Interviewer: The target is U6 snRNA-associated Sm-like protein LSm1 from Cyanidiaceae, possibly a single domain of it. The site spans several of its strands and the neighbouring loops and helices.

The target sequence is: MSDALVDDLDKRVLVYLRDGRFFLGYLRSFDQYGNLTLEDATERVVVNDEAFADIPRGLQVFRGENVVLFGAVDSEQRELEFLRKLRRVTEEEIRRMEQAVAEDHAALRRRERLEWPAFDDGAL

The starting minibinder, 68 residues long, is: QKKRKSPYTRFYIRDPDDPDGPLVKASEPTEENIAIMKDFIEALKEEGRNDGALSVAREMLAYLEENL

Predicted starting complex, target first:
């Protein structure tokens, strides 16, 4: 039984974006370019496989080029089993944790770019 | 033994080797989709903030390998 995305309309789906954000919501529209509209969307932030928060976002529209993963969620029960091993925290706390991780990555990347540009030109 | 069923009716990922290309339907158990999914999982691990997406991708990889 082969189905188009039309059969996933009004069903709960998950979407992972290029910038690291992860959403669940009800698929209300899509087009041939992968642009999506989710209703009753929840942004799920997971940090270090240790903590999460679900943040209500309402109606969300995603550009297809920003989507790196899409899948229809077939069971709330599966989601609940996944979440049982994580600690639920507040939105404020998860944002602080998320920011700390992002700042460490950005600082490391800036430092690496400043050290040895000559190696990129064939130097060892 | 019995075949594992697909966890999703549709499952699409961005191929990390073609980041400006289209989303790739990765639901069909083929050797190519297994390789693409493994690369996708490694890219997520290197980003360091992908625990939800990693769980989903690993479940799909297990389905693909079992049904090849």
């Amino acid at each position: 039984m082969s189905d188009a995305l039309v059969d996933d309309l009004d069903k709960r789906v998950l979407v992972y974006l290029r910038d690291g954000r992860f959403f669940l919501g009800y698929l209300r529209s899509f087009d041939q370019y992968g642009n999506l509209t989710l209703e009753d969307a929840t942004e799920r932030v997971v940090v270090n496989d240790e903590a999460f928060a679900d943040i209500p976002r309402g109606l969300q529209v995603f550009r297809g080029e920003n989507v790196v993963l899409f899948g229809a969620v077939d069971s709330e029960q599966r989601e609940l089993e996944f979440l049982r091993k994580l600690r639920r925290v507040t939105e404020e706390e998860i944002r602080r944790m998320e920011q700390a991780v992002a700042e460490d990555h950005a600082a490391l990347r800036r430092r690496e770019r400043l050290e040895w540009p000559a190696f990129d030109d064939g130097a060892l | 033994q019995k075949k594992r069923k697909s966890p999703y009716t549709r499952f699409y990922i961005r191929d990390p080797d073609d980041p400006d290309g289209p989303l790739v339907k990765a639901s069909e158990p083929t050797e190519e989709n297994i390789a693409i999914m493994k690369d996708f999982i490694e890219a997520l691990k290197e980003e360091g903030r992908n625990d939800g997406a990693l769980s989903v991708a690993r479940e799909m990889l297990a389905y693909l390998e079992e049904n090849l």

What kind of evidence are we discussing?

Designer: Every structure and binding outcome here is computed, and none is measured in an assay. Residues belong to the binder unless we call them the target's, and the parent is the best design so far.

Interviewer: The first design has L44M and E47P, in helix 1. L44 rests against target Y16, while E47 grazes target Y16 and H105. Suppose I claim it binds better than the parent. Do you agree?

Designer: I disagree; it is predicted to be about equal, so the parent stays. Neither new residue keeps a steady target contact, which suggests the leucine's packing is dispensable.

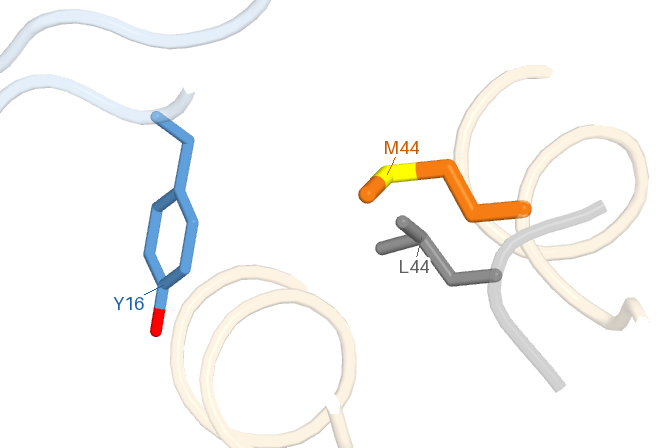
L44M beside target Y16, with the old side chain gray, the new one orange and target residues blue. In every panel, a dashed line is a polar contact in that particular model; only those that persist from model to model count as bonds in the text.

Interviewer: Next are R10Q and P19S. R10, in strand 1, lies against target A4, and the loop backbone at P19 hydrogen-bonds to target R18. Might this design bind more poorly?

Designer: No, predicted binding is similar, and the parent stays. Q10 pairs its backbone with that of target A72. S19 keeps the bond to target R18, probably because that bond needs no particular side chain.

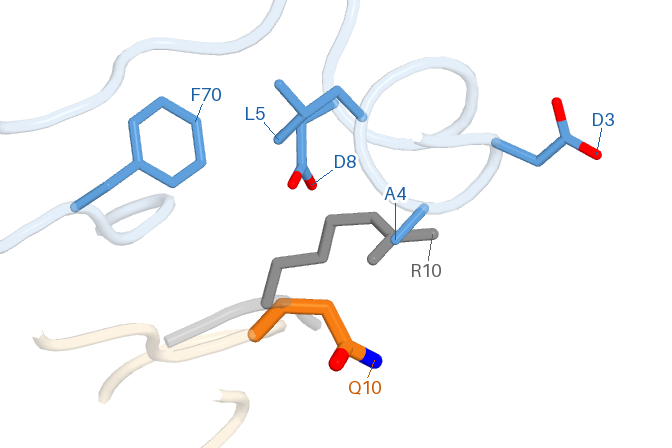
R10Q near target D3, A4, L5, D8 and F70.

Interviewer: Y8, in a loop, touches target A72 and V73. Can Y8F be regarded as beneficial when paired with P19G, at that same backbone bond?

Designer: No, the pair is inconsequential in the predictions and is not kept. F8 additionally reaches target L14 and G71, and G19 retains the backbone bond, but the broader contact brings no evident gain.

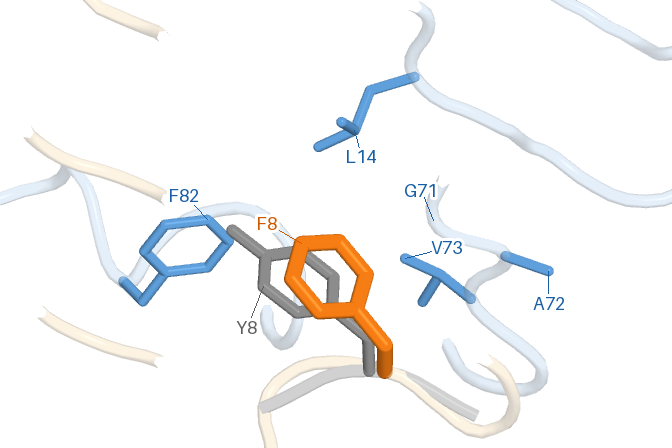
Y8F among target L14, G71, A72, V73 and F82, with the old binder laid onto the new pose.

Interviewer: Now Y8F comes with E66A, in helix 2, where E66 has no steady target contact. Does this sacrifice binding strength?

Designer: No, predicted strength improves, and this becomes the parent. F8 nestles against target L14, G71, A72 and F82, and V56 also reaches target F82. The previous design has similar packing without a gain, and A66 makes no steady contact, so neither mutation can take the credit alone.

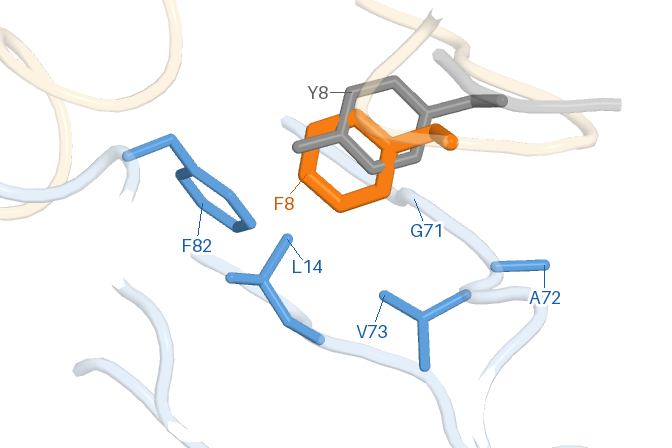
Y8F beside target L14, G71, A72, V73 and F82.

Interviewer: Consider R49K and A53T. Loop residue R49 hydrogen-bonds to target Y16 and the backbone of target L17 and R18; A53, in helix 2, sits against target Y16. Does the binder attach better afterwards?

Designer: No, it is predicted to attach less well, so the parent stays. T53 still meets target Y16, but K49 only brushes target G20. Lysine keeps the charge, yet probably cannot reproduce the hydrogen bonds of arginine's broad guanidinium group.

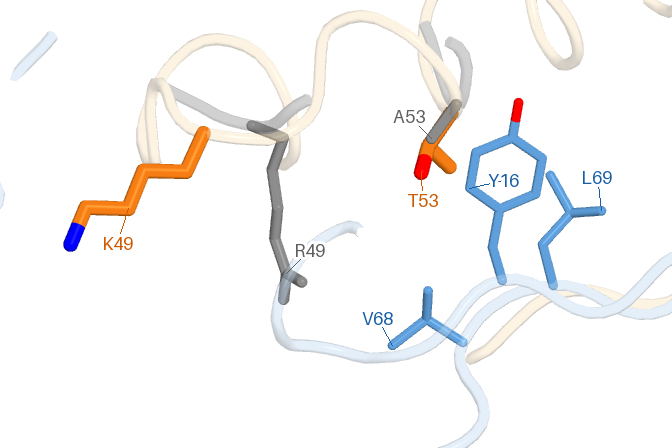
R49K and A53T with target Y16, V68 and L69, the old binder laid onto the new pose.

Interviewer: Then F8Y and R10S. F8 occupies the patch around target L14. R10 now forms a salt bridge with target D8, close to the like charge of target K11. I claim this design binds better. Agree or disagree?

Designer: Disagree; the prediction is about equal, and neither mutation is kept. Y8 touches target L14 and V73, while S10 hydrogen-bonds to target D8 and retains backbone pairing with target A72. Either aromatic ring seems acceptable, and the salt bridge looks replaceable.

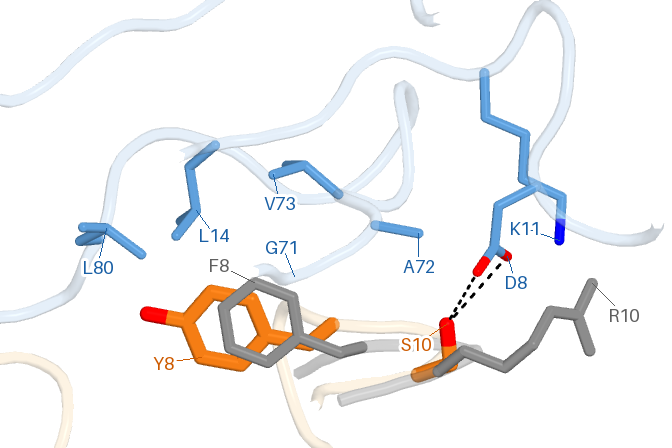
R10S and F8Y with target residues including D8, K11, L14, A72 and V73.

Interviewer: What about E46R and N50D? E46, in helix 1, has no stable target contact, and loop residue N50 skims target V46. Should we expect poorer binding?

Designer: No, expected binding is similar, and the parent stays. R46 finds no steady partner and D50 only grazes target N48, so these charge changes are probably too peripheral to matter.

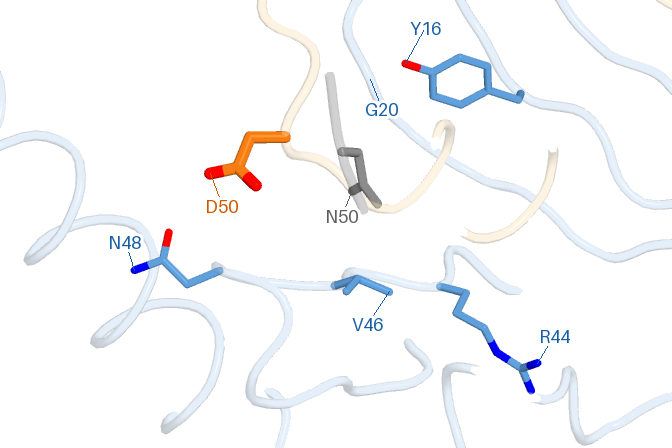
N50D near target Y16, G20, R44, V46 and N48.

Interviewer: P7M and D51N both alter loops. P7 leans on target F82, while D51 has no lasting contact. Can these count as beneficial?

Designer: Yes, they are predicted to be beneficial and are carried forward. M7 lies against target V73 and L80 and pairs its backbone with target D74. N51 hydrogen-bonds to target Y16 and the backbone of target G20. Both plausibly help by supplying hydrogen-bond donors: proline lacks a backbone NH, and aspartate lacks asparagine's amide. Their contributions cannot be separated.

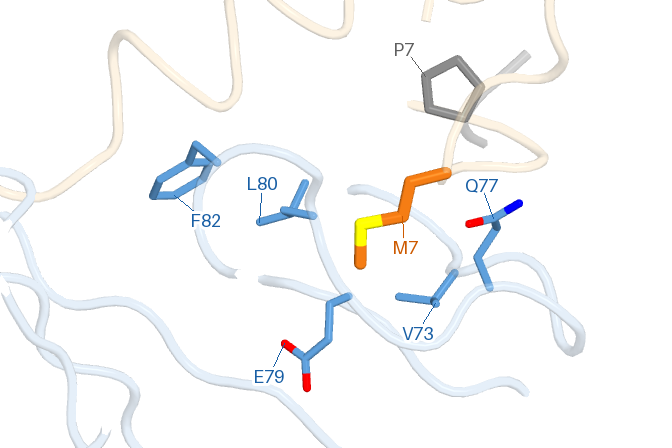
P7M beside target V73, Q77, E79, L80 and F82.

Interviewer: Take N50L and S55W. N50 now touches target N48 and shares a backbone hydrogen bond with it; S55, in helix 2, meets target F82. Is strength sacrificed?

Designer: Yes, predicted strength falls, and the parent stays. W55 still meets target F82, but L50 loses its contacts and the binder shifts. The bulky tryptophan may displace it, or leucine may suit that polar loop poorly.

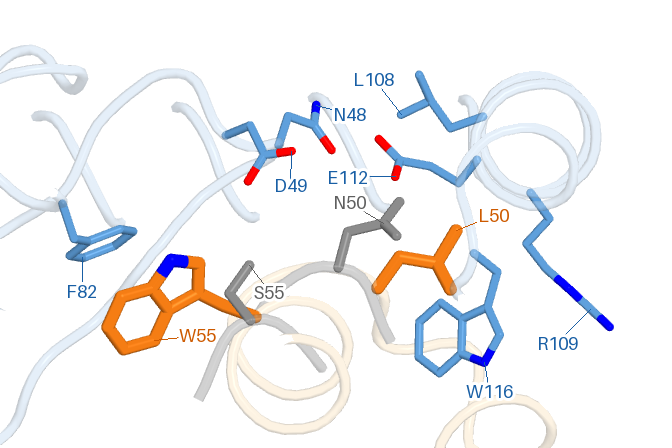
N50L and S55W with target residues including N48, D49 and F82.

Interviewer: Next come Q1N and R14Y. Q1 has no steady contact. R14, in strand 1, hydrogen-bonds to the backbone of target G64 and V67, and both pairs with and rests against target V68. Would you say the binder attaches better?

Designer: No, it is predicted to attach far less well, so both are dropped. N1 remains unengaged. Y14 keeps the contacts with target V68 but loses the bonds to target G64 and V67. That loss is the likely cause, since arginine is well suited to donating hydrogen bonds to backbone carbonyls.

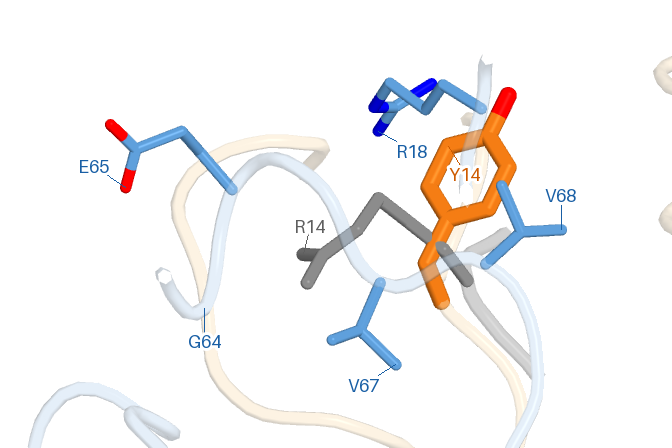
R14Y beside target R18, G64, E65, V67 and V68.

Interviewer: Now R10H and S55D. R10 engages target D7, D8 and A72, near the positive target K11, and S55 touches target F82. The claim is that this beats the parent. Do you agree?

Designer: I agree; it is predicted to bind better and becomes the parent. H10 hydrogen-bonds to target D8 and keeps the pairing with target A72. D55 adds a salt bridge to target K85, and T9 gains hydrogen bonds to target D74. The new bridge and reduced repulsion from target K11 may both contribute.

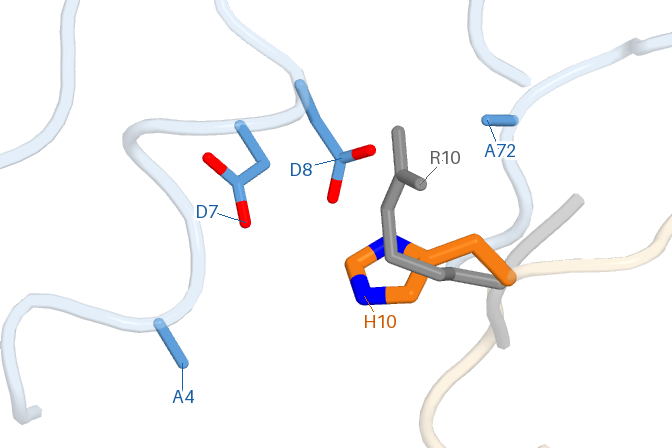
R10H with target A4, D7, D8 and A72.

Interviewer: Another design carries F8E and G52N. F8 sits against target L14, G71 and V73, and the loop backbone at G52 bonds to target D49. Might it bind more poorly?

Designer: Yes, far poorer binding is expected, and the parent stays. E8 has no steady contact, N52 presses against target F22 and V46 without the backbone bond, and the binder moves. A carboxylate probably suits the nonpolar patch badly, though losing glycine's flexibility could also matter.

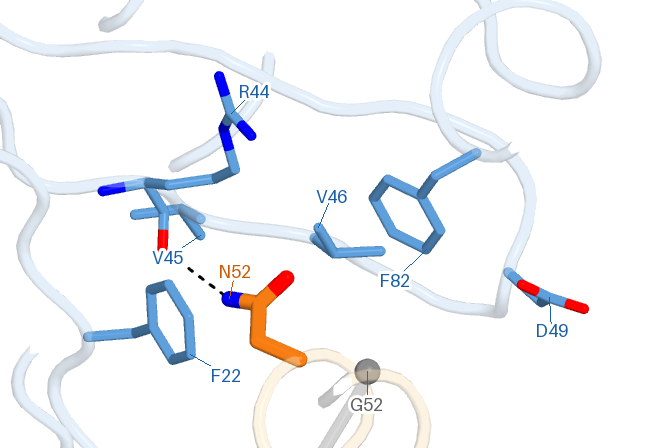
G52N near target F22, R44, V45, V46, D49 and F82.

Interviewer: Consider R49E and D55K. R49 bonds to target Y16 and the backbone of target R18, while D55 bridges to target K85. Can these charge reversals be regarded as beneficial?

Designer: No, they are predicted to be highly detrimental and are not kept. E49 disengages, K55 bridges to target D49 instead, and the binder repositions. Glutamate cannot donate arginine's hydrogen bonds, a likely cost, although the changed bridge may share the blame.

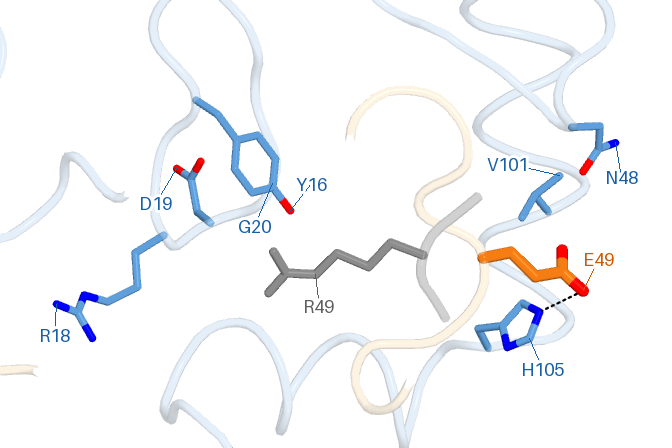
R49E with target residues including Y16, R18, D19 and G20.

Interviewer: How about R4N and E59R? Loop residue R4 lies near the like charge of target R78. E59, in helix 2, forms a salt bridge with that arginine and touches target F82. Does this cost binding strength?

Designer: Yes, modelled strength drops, so the parent stays. N4 has no steady contact, and R59 lies against target E81 and F82 without the bridge. Losing that attraction probably outweighs any repulsion relieved at position 4.

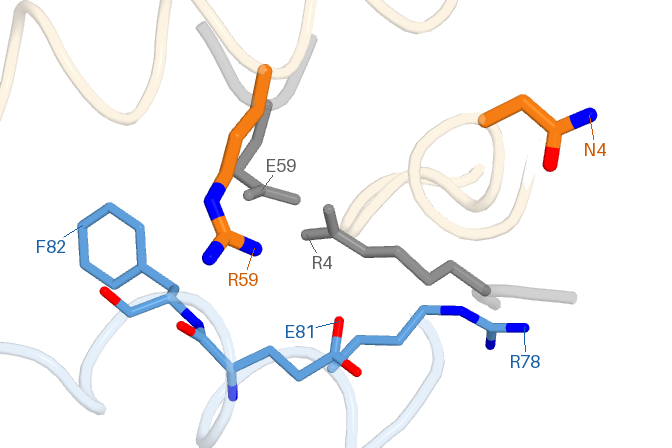
E59R and R4N beside target R78, E81 and F82.

Interviewer: Then S6L and E59D. S6, in a loop, only brushes target D74, S75 and R78, and E59 holds the same bridge. Does the binder attach better than before?

Designer: No, it is expected to attach less well, and neither is kept. L6 remains marginal, and D59 keeps both the bridge and the contact with target F82, so the direct contacts do not explain the result. Rearrangement nearby may matter, as M7 loses its packing against target R78 and F82.

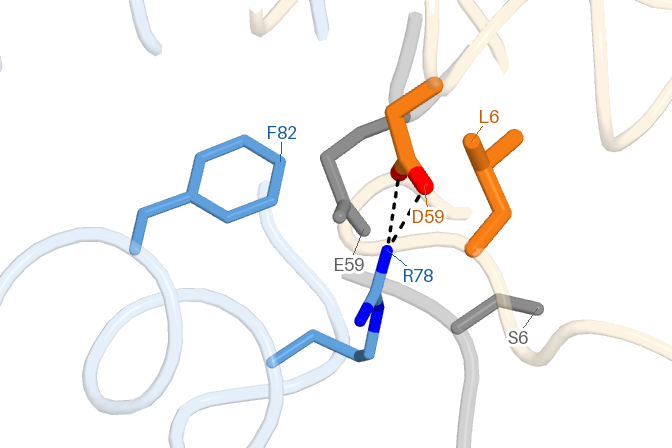
E59D and S6L near target R78 and F82.

Interviewer: Take R14E and G52P. R14 bonds to the backbone of target G64 and V67 while sitting near the positive target R18; G52 bonds to target D49. Suppose I call this the better binder. Agree or disagree?

Designer: Disagree; it is predicted to bind far worse, so the parent stays. E14 gains a salt bridge with target R18 but loses the bonds to target G64 and V67. P52 meets target F22 and V46 and loses its backbone bond. Both losses echo earlier designs, suggesting these hydrogen bonds outweigh the new charge pairing, though neither mutation appears alone.

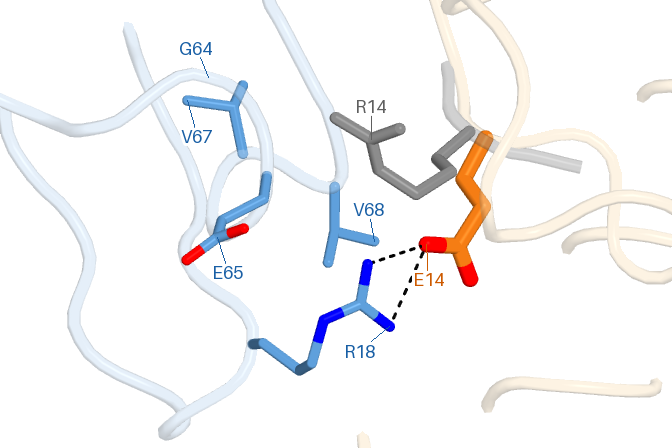
R14E beside target R18, G64, E65, V67 and V68.

Interviewer: Which design is best overall?

Designer: The one carrying P7M, Y8F, R10H, D51N, S55D and E66A. It is predicted to bind far better than the start, with a confidently modelled interface.

Its sequence is: QKKRKSMFTHFYIRDPDDPDGPLVKASEPTEENIAIMKDFIEALKEEGRNNGALDVAREMLAYLEANL

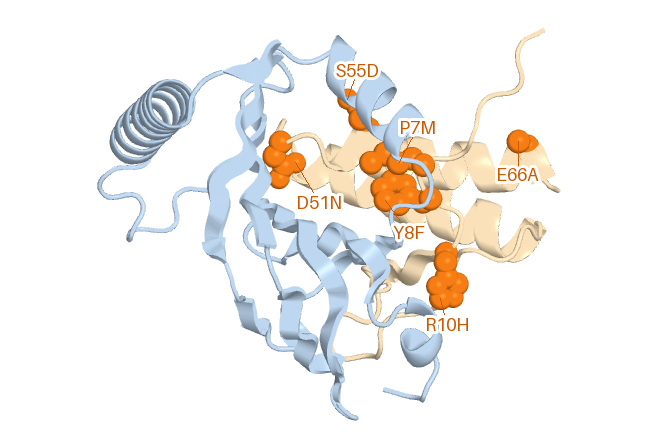
The whole final complex, with the target pale blue, the binder pale orange and side chains that differ from the start as orange spheres.

Interviewer: What does this target want from a binder?

Designer: The predictions favor a strand whose backbone at positions 10, 12 and 14 pairs with target A72, F70 and V68. Around it sits nonpolar packing: an aromatic ring at 8 against target L14, and I13, F40, V56 and M60 against target L69.

Because the mutations come in pairs, individual preferences are inferences. The predictions favor arginine at 14 and 49 for hydrogen bonds to the target's backbone, methionine at 7, asparagine at 51 and glycine at 52. Position 10 accepts several polar side chains, with histidine in the best design. On helix 2, they favor aspartate at 55 and glutamate at 59, facing target K85 and R78.

They argue against replacing either arginine, even with lysine at 49, putting an acid at 8, enlarging 52, combining leucine at 50 with tryptophan at 55, or making 55 or 59 positive.